A tryptophan stood out on one helix of the binding site, flanked by charged residues and lying near a loop that carried a tyrosine, a cysteine and a proline. The site belonged to a bacterial UPF0033 domain-containing protein, and the binder was a helical miniprotein of 81 residues. All structures and binding outcomes described here were computed, and none was measured.

Target sequence: MADVKVDKSIDARGSYCPGPLMELIKSIKGAEVGSVIEVLSSDLGSAKDIPEWVAKVGHELVYNEKASDGEYWRIAVKKVK

Starting binder: SVRAQRRYVEDLIVAFAIASRTGEKRTRALIAARDAGDEKEFRKVHTELTGQPANMRALHALIIEEMAELARLMKEHGLHQ

Predicted structure:
């Protein structure tokens, strides 16, 4: 069972790198620490760049998985600071 | 606060650097697809490359805007030091 609660989901499908990452960063700025923010992206570049950004700035990557109902990724990030 | 705004600006700059590297990789992939005669891969990468510049410009503009806000906040704190 998935125990992760997503506090906000951003639909960035149809946007190219760095569009999805930009939307994530804006949302993290406005969120409380502990918030889990999901981004939906149909761009493979973003599916690779978001995890790298998370690791570099020091947040938590909760999941990065390809959707079963379409050609896109679900990427969830927890704001830790 | 100045710390929070500085962090936000730094997070955006990290994103810009990551996205720039992705653009460089895609340019190399485009050349490789051309040299291999892989027309399908060439068109795919070309589409990705043509979609990226607008969002790179938007991220750059956001960085400039947020740097201006950081400068404004630093000036306010400097007047009280």
């Amino acid at each position: 069972m998935a125990d992760v609660k997503v506090d906000k989901s951003i639909d960035a499908r149809g946007s190219y790198c760095p569009g999805p990452l930009m939307e994530l960063i804006k949302s993290i700025k406005g969120a409380e620490v502990g918030s889990v923010i999901e981004v939906l992206s149909s761009d493979l570049g973003s599916a690779k760049d978001i995890p790298e950004w998370v690791a570099k700035v020091g947040h938590e990557l909760v999941y990065n998985e390809k959707a079963s109902d379409g050609e896109y990724w679900r990427i969830a990030v927890k704001k830790v600071k | 606060s100045v710390r929070a705004q500085r962090r936000y600006v730094e997070d955006l700059i990290v994103a810009f650097a990551i996205a720039s590297r992705t653009g460089e990789k895609r340019t190399r992939a485009l050349i490789a697809a051309r040299d291999a005669g892989d027309e399908k891969e060439f068109r795919k990468v070309h589409t990705e490359l043509t979609g990226q510049p607008a969002n790179m410009r938007a991220l750059h503009a956001l960085i400039i805007e947020e740097m201006a806000e950081l400068a404004r906040l630093m000036k306010e704190h400097g007047l009280h030091q």

The binder's first helix lay across that tryptophan, Trp53, while its third helix met the target's Pro18 and Met22. Each round made substitutions in the incumbent, the best design up to that point.

Round 1 combined V14T with N55Y and was predicted to strengthen binding. In the first helix, Thr14 kept the valine's contacts with target Trp53, Lys56 and Val57. In the third, Tyr55 gave up the asparagine's hydrogen bonds to target Ser15 and the Tyr16 backbone, and rested against those residues as well as Pro18 and Gly19. A broad ring may have suited this loop, although the round could not divide the credit. Both substitutions were carried forward.

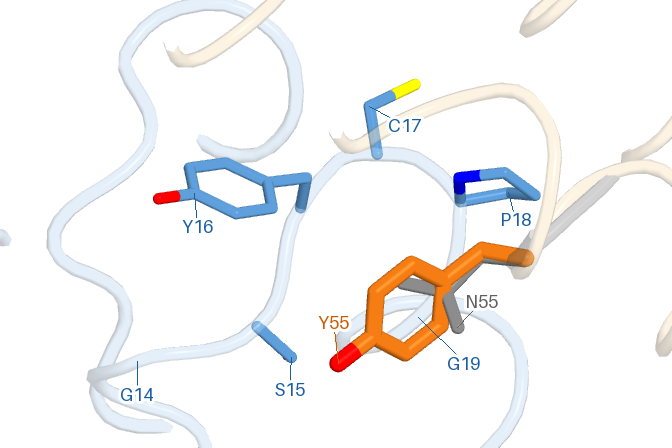
N55Y is shown with the old side chain in gray, the new one in orange, and target residues Gly14 through Gly19 in blue. Each close-up shows one of several predicted models, with close polar atoms joined by dashes; the text counts only contacts that most of the models share.

Round 2 paired Q52N with Y55N and was predicted to weaken binding. Binder Asn55 recovered its hydrogen bonds, and Asn52 added one to the backbone of target Cys17, which the glutamine had only grazed. Polar groups must shed water to pair up, so extra hydrogen bonds need not bring a net gain. The incumbent stayed.

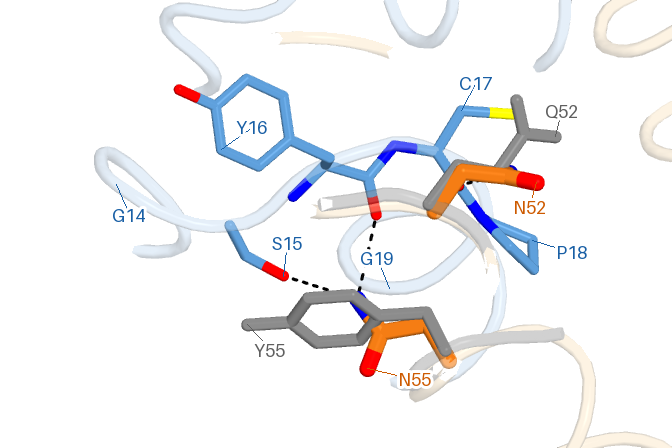
Y55N and Q52N are shown beside the target's Ser15, Tyr16, Cys17 and Pro18.

In round 3, A4E left predicted binding about the same and was not kept. Neither alanine nor glutamate at this early position in the first helix made lasting contact with the target.

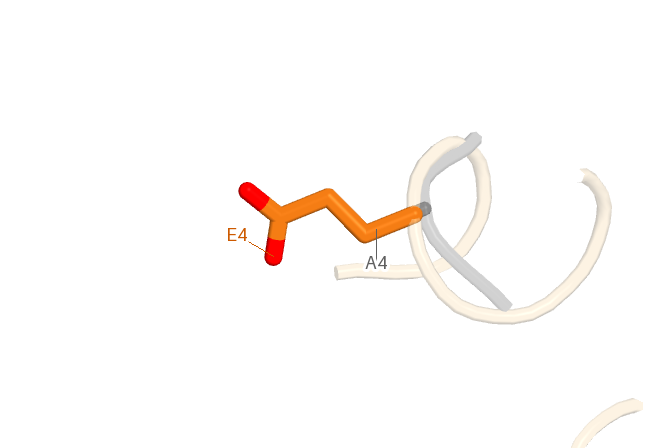
A4E is shown with no target residue near enough to draw.

Round 4, with E48Q and A58S, also made little predicted difference. In the binder's second helix, Gln48 removed a negative charge near target Asp43 but loosened the contact with Tyr16, effects that may have cancelled. Binder Ser58 touched target Met22 as alanine had. Neither was adopted.

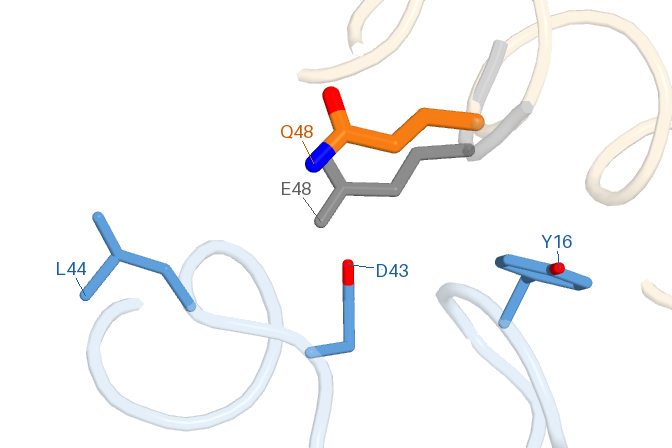
E48Q is shown near target Tyr16, Asp43 and Leu44.

E48R and L62G, in round 5, were predicted to diminish binding. Binder Arg48 stayed against target Tyr16 without forming a salt bridge to Asp43. Gly62 lost the leucine's faint contact with target Met22 and Lys26, and binder Ala58 also came off Met22. Glycine may have destabilized the third helix, but its effect was not isolated.

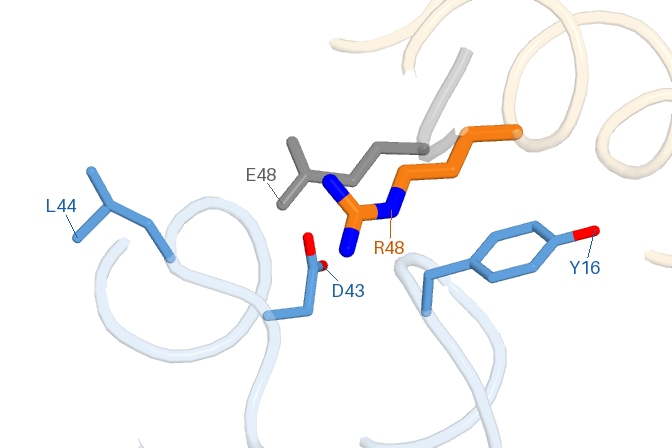
E48R is shown with the target's Tyr16, Asp43 and Leu44.

Round 6 introduced A19L and L62S, which were predicted to weaken binding greatly. Binder Ala19 had sat against target Pro18, and leucine reached Leu21 as well, while Ser62 held no stable contact. Binder Asp11 lost target Val57, and binder Tyr55 lost target Ser15 and Tyr16. The larger residue at position 19 may have wedged the surfaces apart, though the serine could have shared the blame.

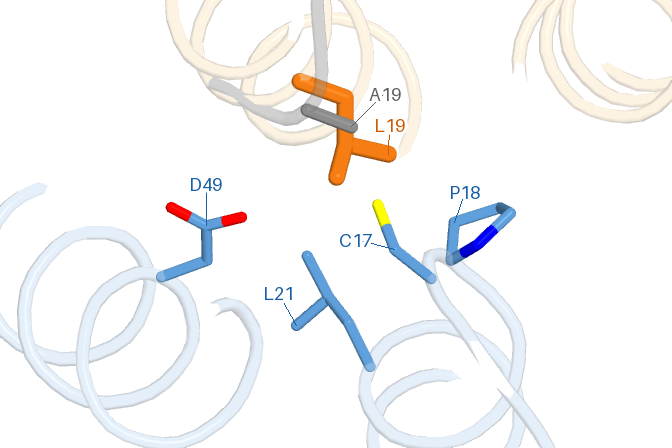
A19L is shown among target Cys17, Pro18, Leu21 and Asp49.

In round 7, I18R alone was predicted to diminish binding sharply. Binder Ile18 had nestled among target Asp49, Glu52, Trp53 and Lys56, whereas the arginine variant could not be placed reliably on the target. Despite the nearby acids, this spot probably favored a compact nonpolar group against the tryptophan ring and the carbon stems of its neighbors.

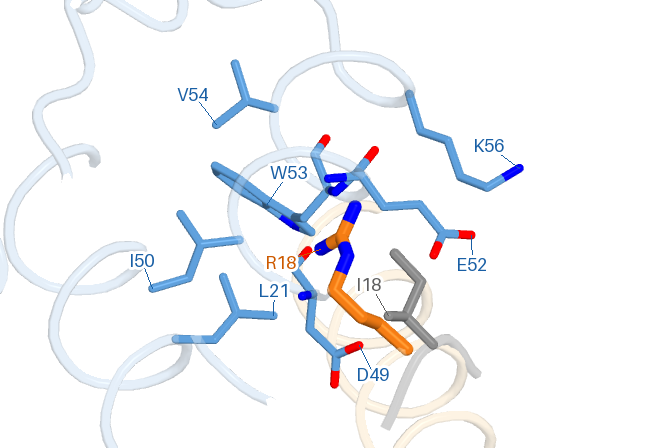
I18R is shown laid onto the earlier design's pose, near target Asp49, Glu52, Trp53 and Lys56.

Round 8 brought I18W with R26E, a pair predicted to weaken binding. Binder Trp18 hydrogen-bonded to target Glu52 and touched Lys56, but lost Asp49 and Trp53. At binder position 26, a salt bridge to target Asp43 became a meeting of two negative charges. Either change could have been costly, and a new hydrogen bond from binder Glu48 to the backbone of target Leu44 did not compensate.

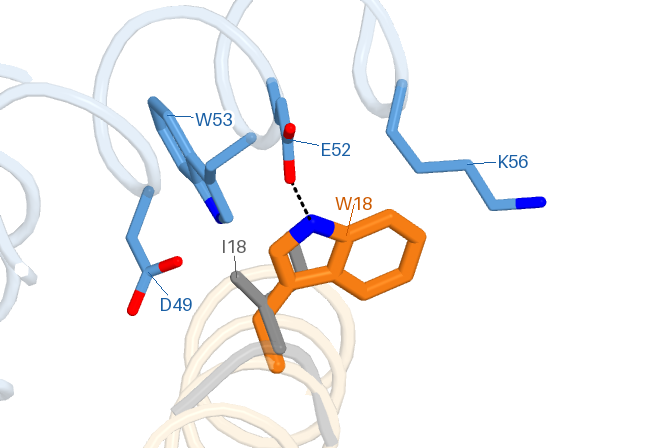
I18W is shown against target Asp49, Glu52, Trp53 and Lys56.

I18K and L59P followed in round 9 and were predicted to weaken binding severely. No dependable arrangement of the complex emerged, so the new contacts were unknown. Lysine put a charge where isoleucine had met target Trp53, and proline, a helix breaker, replaced a third-helix leucine that had covered target Pro18 and Met22. Both were plausible causes.

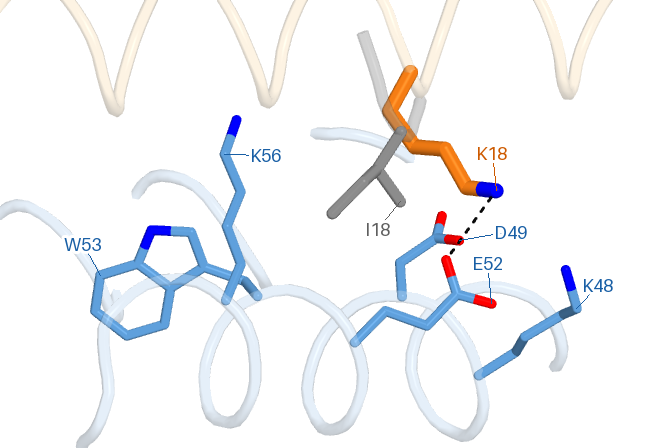
I18K is shown with target Lys48, Asp49, Glu52, Trp53 and Lys56.

Round 10 tried A58M, and predicted binding was essentially unchanged. The methionine only brushed target Met22, against which alanine had rested, so the added length brought no new packing. The design from round 1 remained the incumbent.

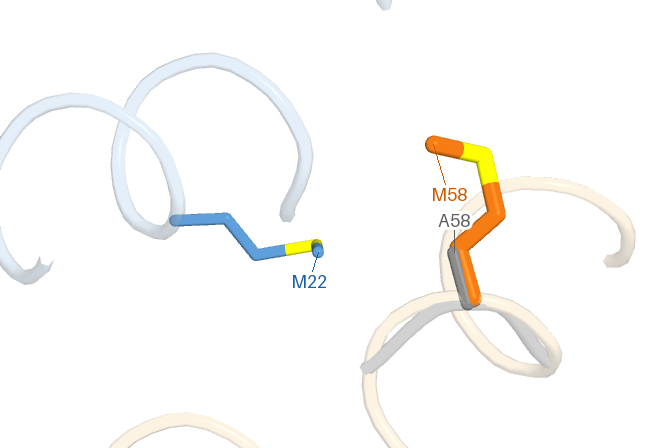
A58M is shown next to target Met22.

In round 11, I13K was predicted to boost binding. Neither residue at this first-helix position engaged the target steadily. Elsewhere, binder Arg7, Thr50 and Tyr55 gained contacts with target Lys81, Tyr16 and Met22, respectively, and binder Glu48 no longer sat close to target Asp43. Binder Leu12 and Tyr55 meanwhile lost target Ile25 and Ser15, respectively. The binder may have settled a little differently, but the contacts gave no direct explanation. This variant became the incumbent.

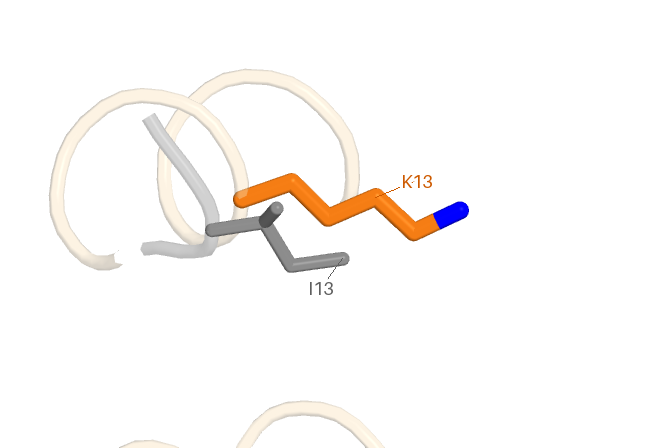
I13K is shown without target residues, none being close enough to draw.

R21N, in round 12, was predicted to diminish binding. Arg21 had reached from the binder's first helix to form a salt bridge with target Glu52, and asparagine made no persistent contact. The position apparently benefited from length and positive charge.

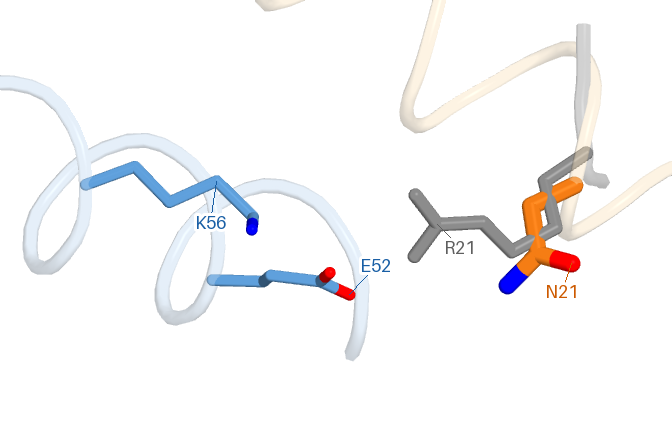
R21N is shown near target Glu52 and Lys56.

Round 13 made the substitution T22A, which was predicted to weaken binding. Binder Thr22 had leaned on target Cys17 and hydrogen-bonded to Asp49, while alanine merely skimmed Asp49. Threonine's combination of a methyl and a hydroxyl group probably suited this junction of target loop and helix.

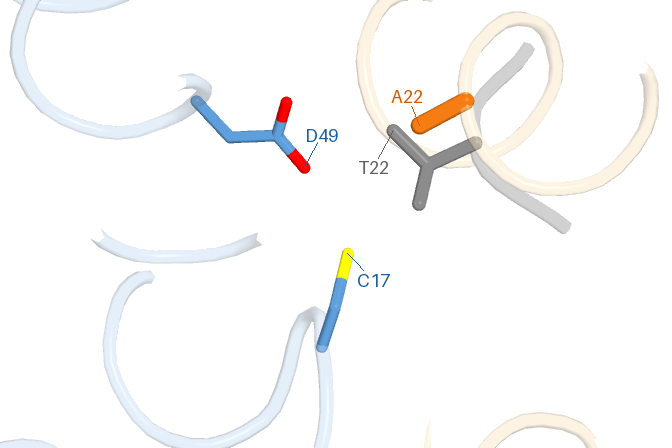
T22A is shown with target Cys17 and Asp49.

In round 14, A15F was predicted to diminish binding by a wide margin. Binder Ala15 had contacted target Leu21, and phenylalanine added Pro18, Met22 and Ile25, while binder Thr50 lost target Tyr16. Touching more residues did not mean a better fit, and the ring likely crowded a place where the helices needed to approach closely.

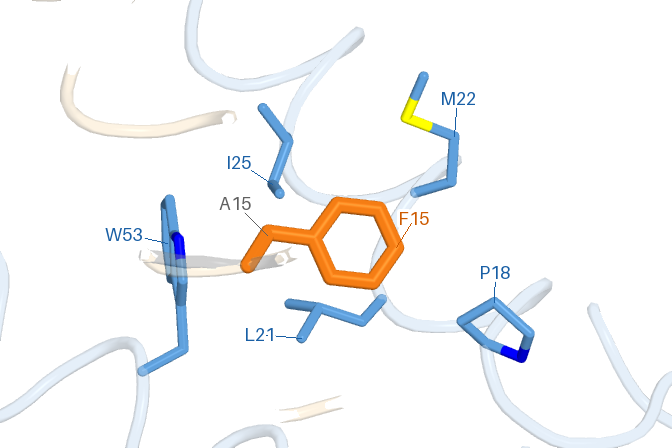
A15F is shown among target Pro18, Leu21, Met22, Ile25 and Trp53.

Round 15 tested Q52N by itself, and it was predicted to weaken binding. Binder Asn52 again replaced light contact with the target loop by a hydrogen bond to the Cys17 backbone. The first helix gained contacts, but binder Thr50 and Tyr55 lost target Tyr16 and Met22. Those contacts also vanished after unrelated substitutions, so the cause remained uncertain.

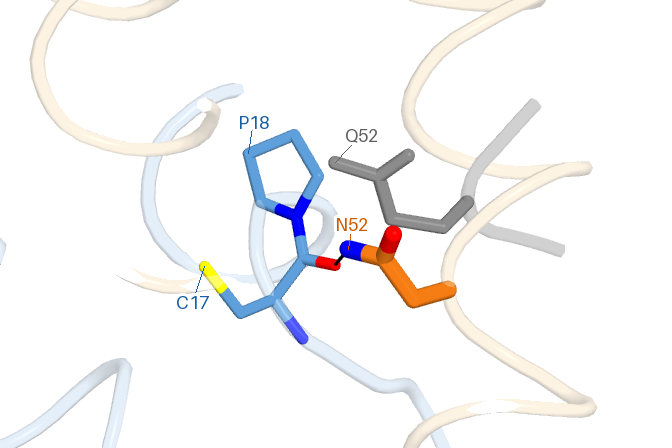
Q52N is shown beside target Cys17 and Pro18.

Y55N alone, in round 16, was predicted to diminish binding. The asparagine restored hydrogen bonds to target Ser15 and the Tyr16 backbone and kept Pro18 and Gly19, but did not reach Met22. This isolated the benefit of the binder's tyrosine, suggesting that aromatic coverage of the loop was worth more than those polar bonds.

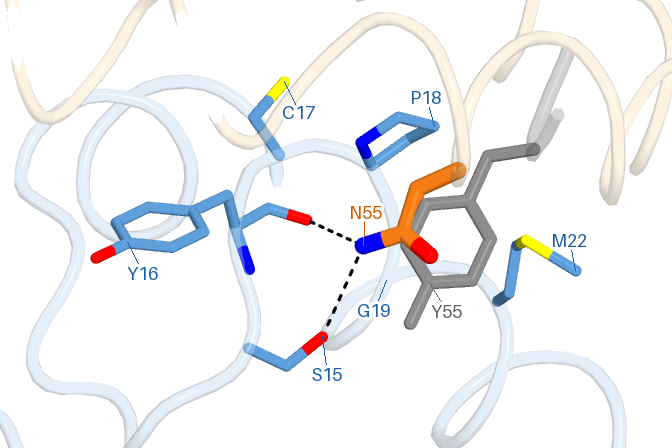
Y55N is shown with target Ser15, Tyr16, Pro18, Gly19 and Met22.

The best design overall was the incumbent from round 11, carrying I13K, V14T and N55Y. Together these substitutions were predicted to strengthen binding greatly over the start, and the interface was modelled with confidence.

Final binder: SVRAQRRYVEDLKTAFAIASRTGEKRTRALIAARDAGDEKEFRKVHTELTGQPAYMRALHALIIEEMAELARLMKEHGLHQ

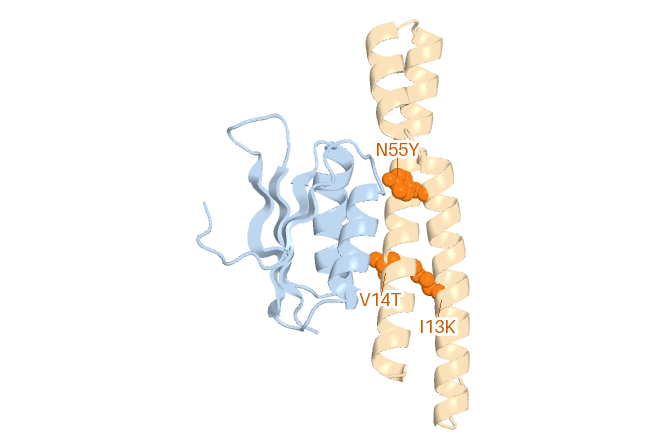
The whole final complex is shown with the target in pale blue, the binder in pale orange, and the side chains that differ from the start as orange spheres.

Against this target, the predictions favored a close nonpolar fit bordered by matched polar groups. On the binder's first helix, that meant a compact hydrophobic Ile18 against target Trp53, and small alanines at positions 15 and 19 facing target Leu21 and Pro18. At the border, binder Thr22 hydrogen-bonded to target Asp49, and binder Arg21 and Arg26 paired with target Glu52 and Asp43. On the third helix, aromatic Tyr55 and nonpolar Leu59 together covered target Pro18, Gly19 and Met22. Lysine was preferred to isoleucine at binder position 13 for unclear reasons, and the evidence for positions 14, 19, 26 and 59 came only from paired substitutions.

The predictions disfavored bulk at binder position 15, a long positive side chain at 18, shorter residues at 21 and 22, and asparagine at 52 or 55 despite its hydrogen bonds. More tentatively, they argued against a larger residue at 19, an acid at 26, and proline or glycine within the third helix.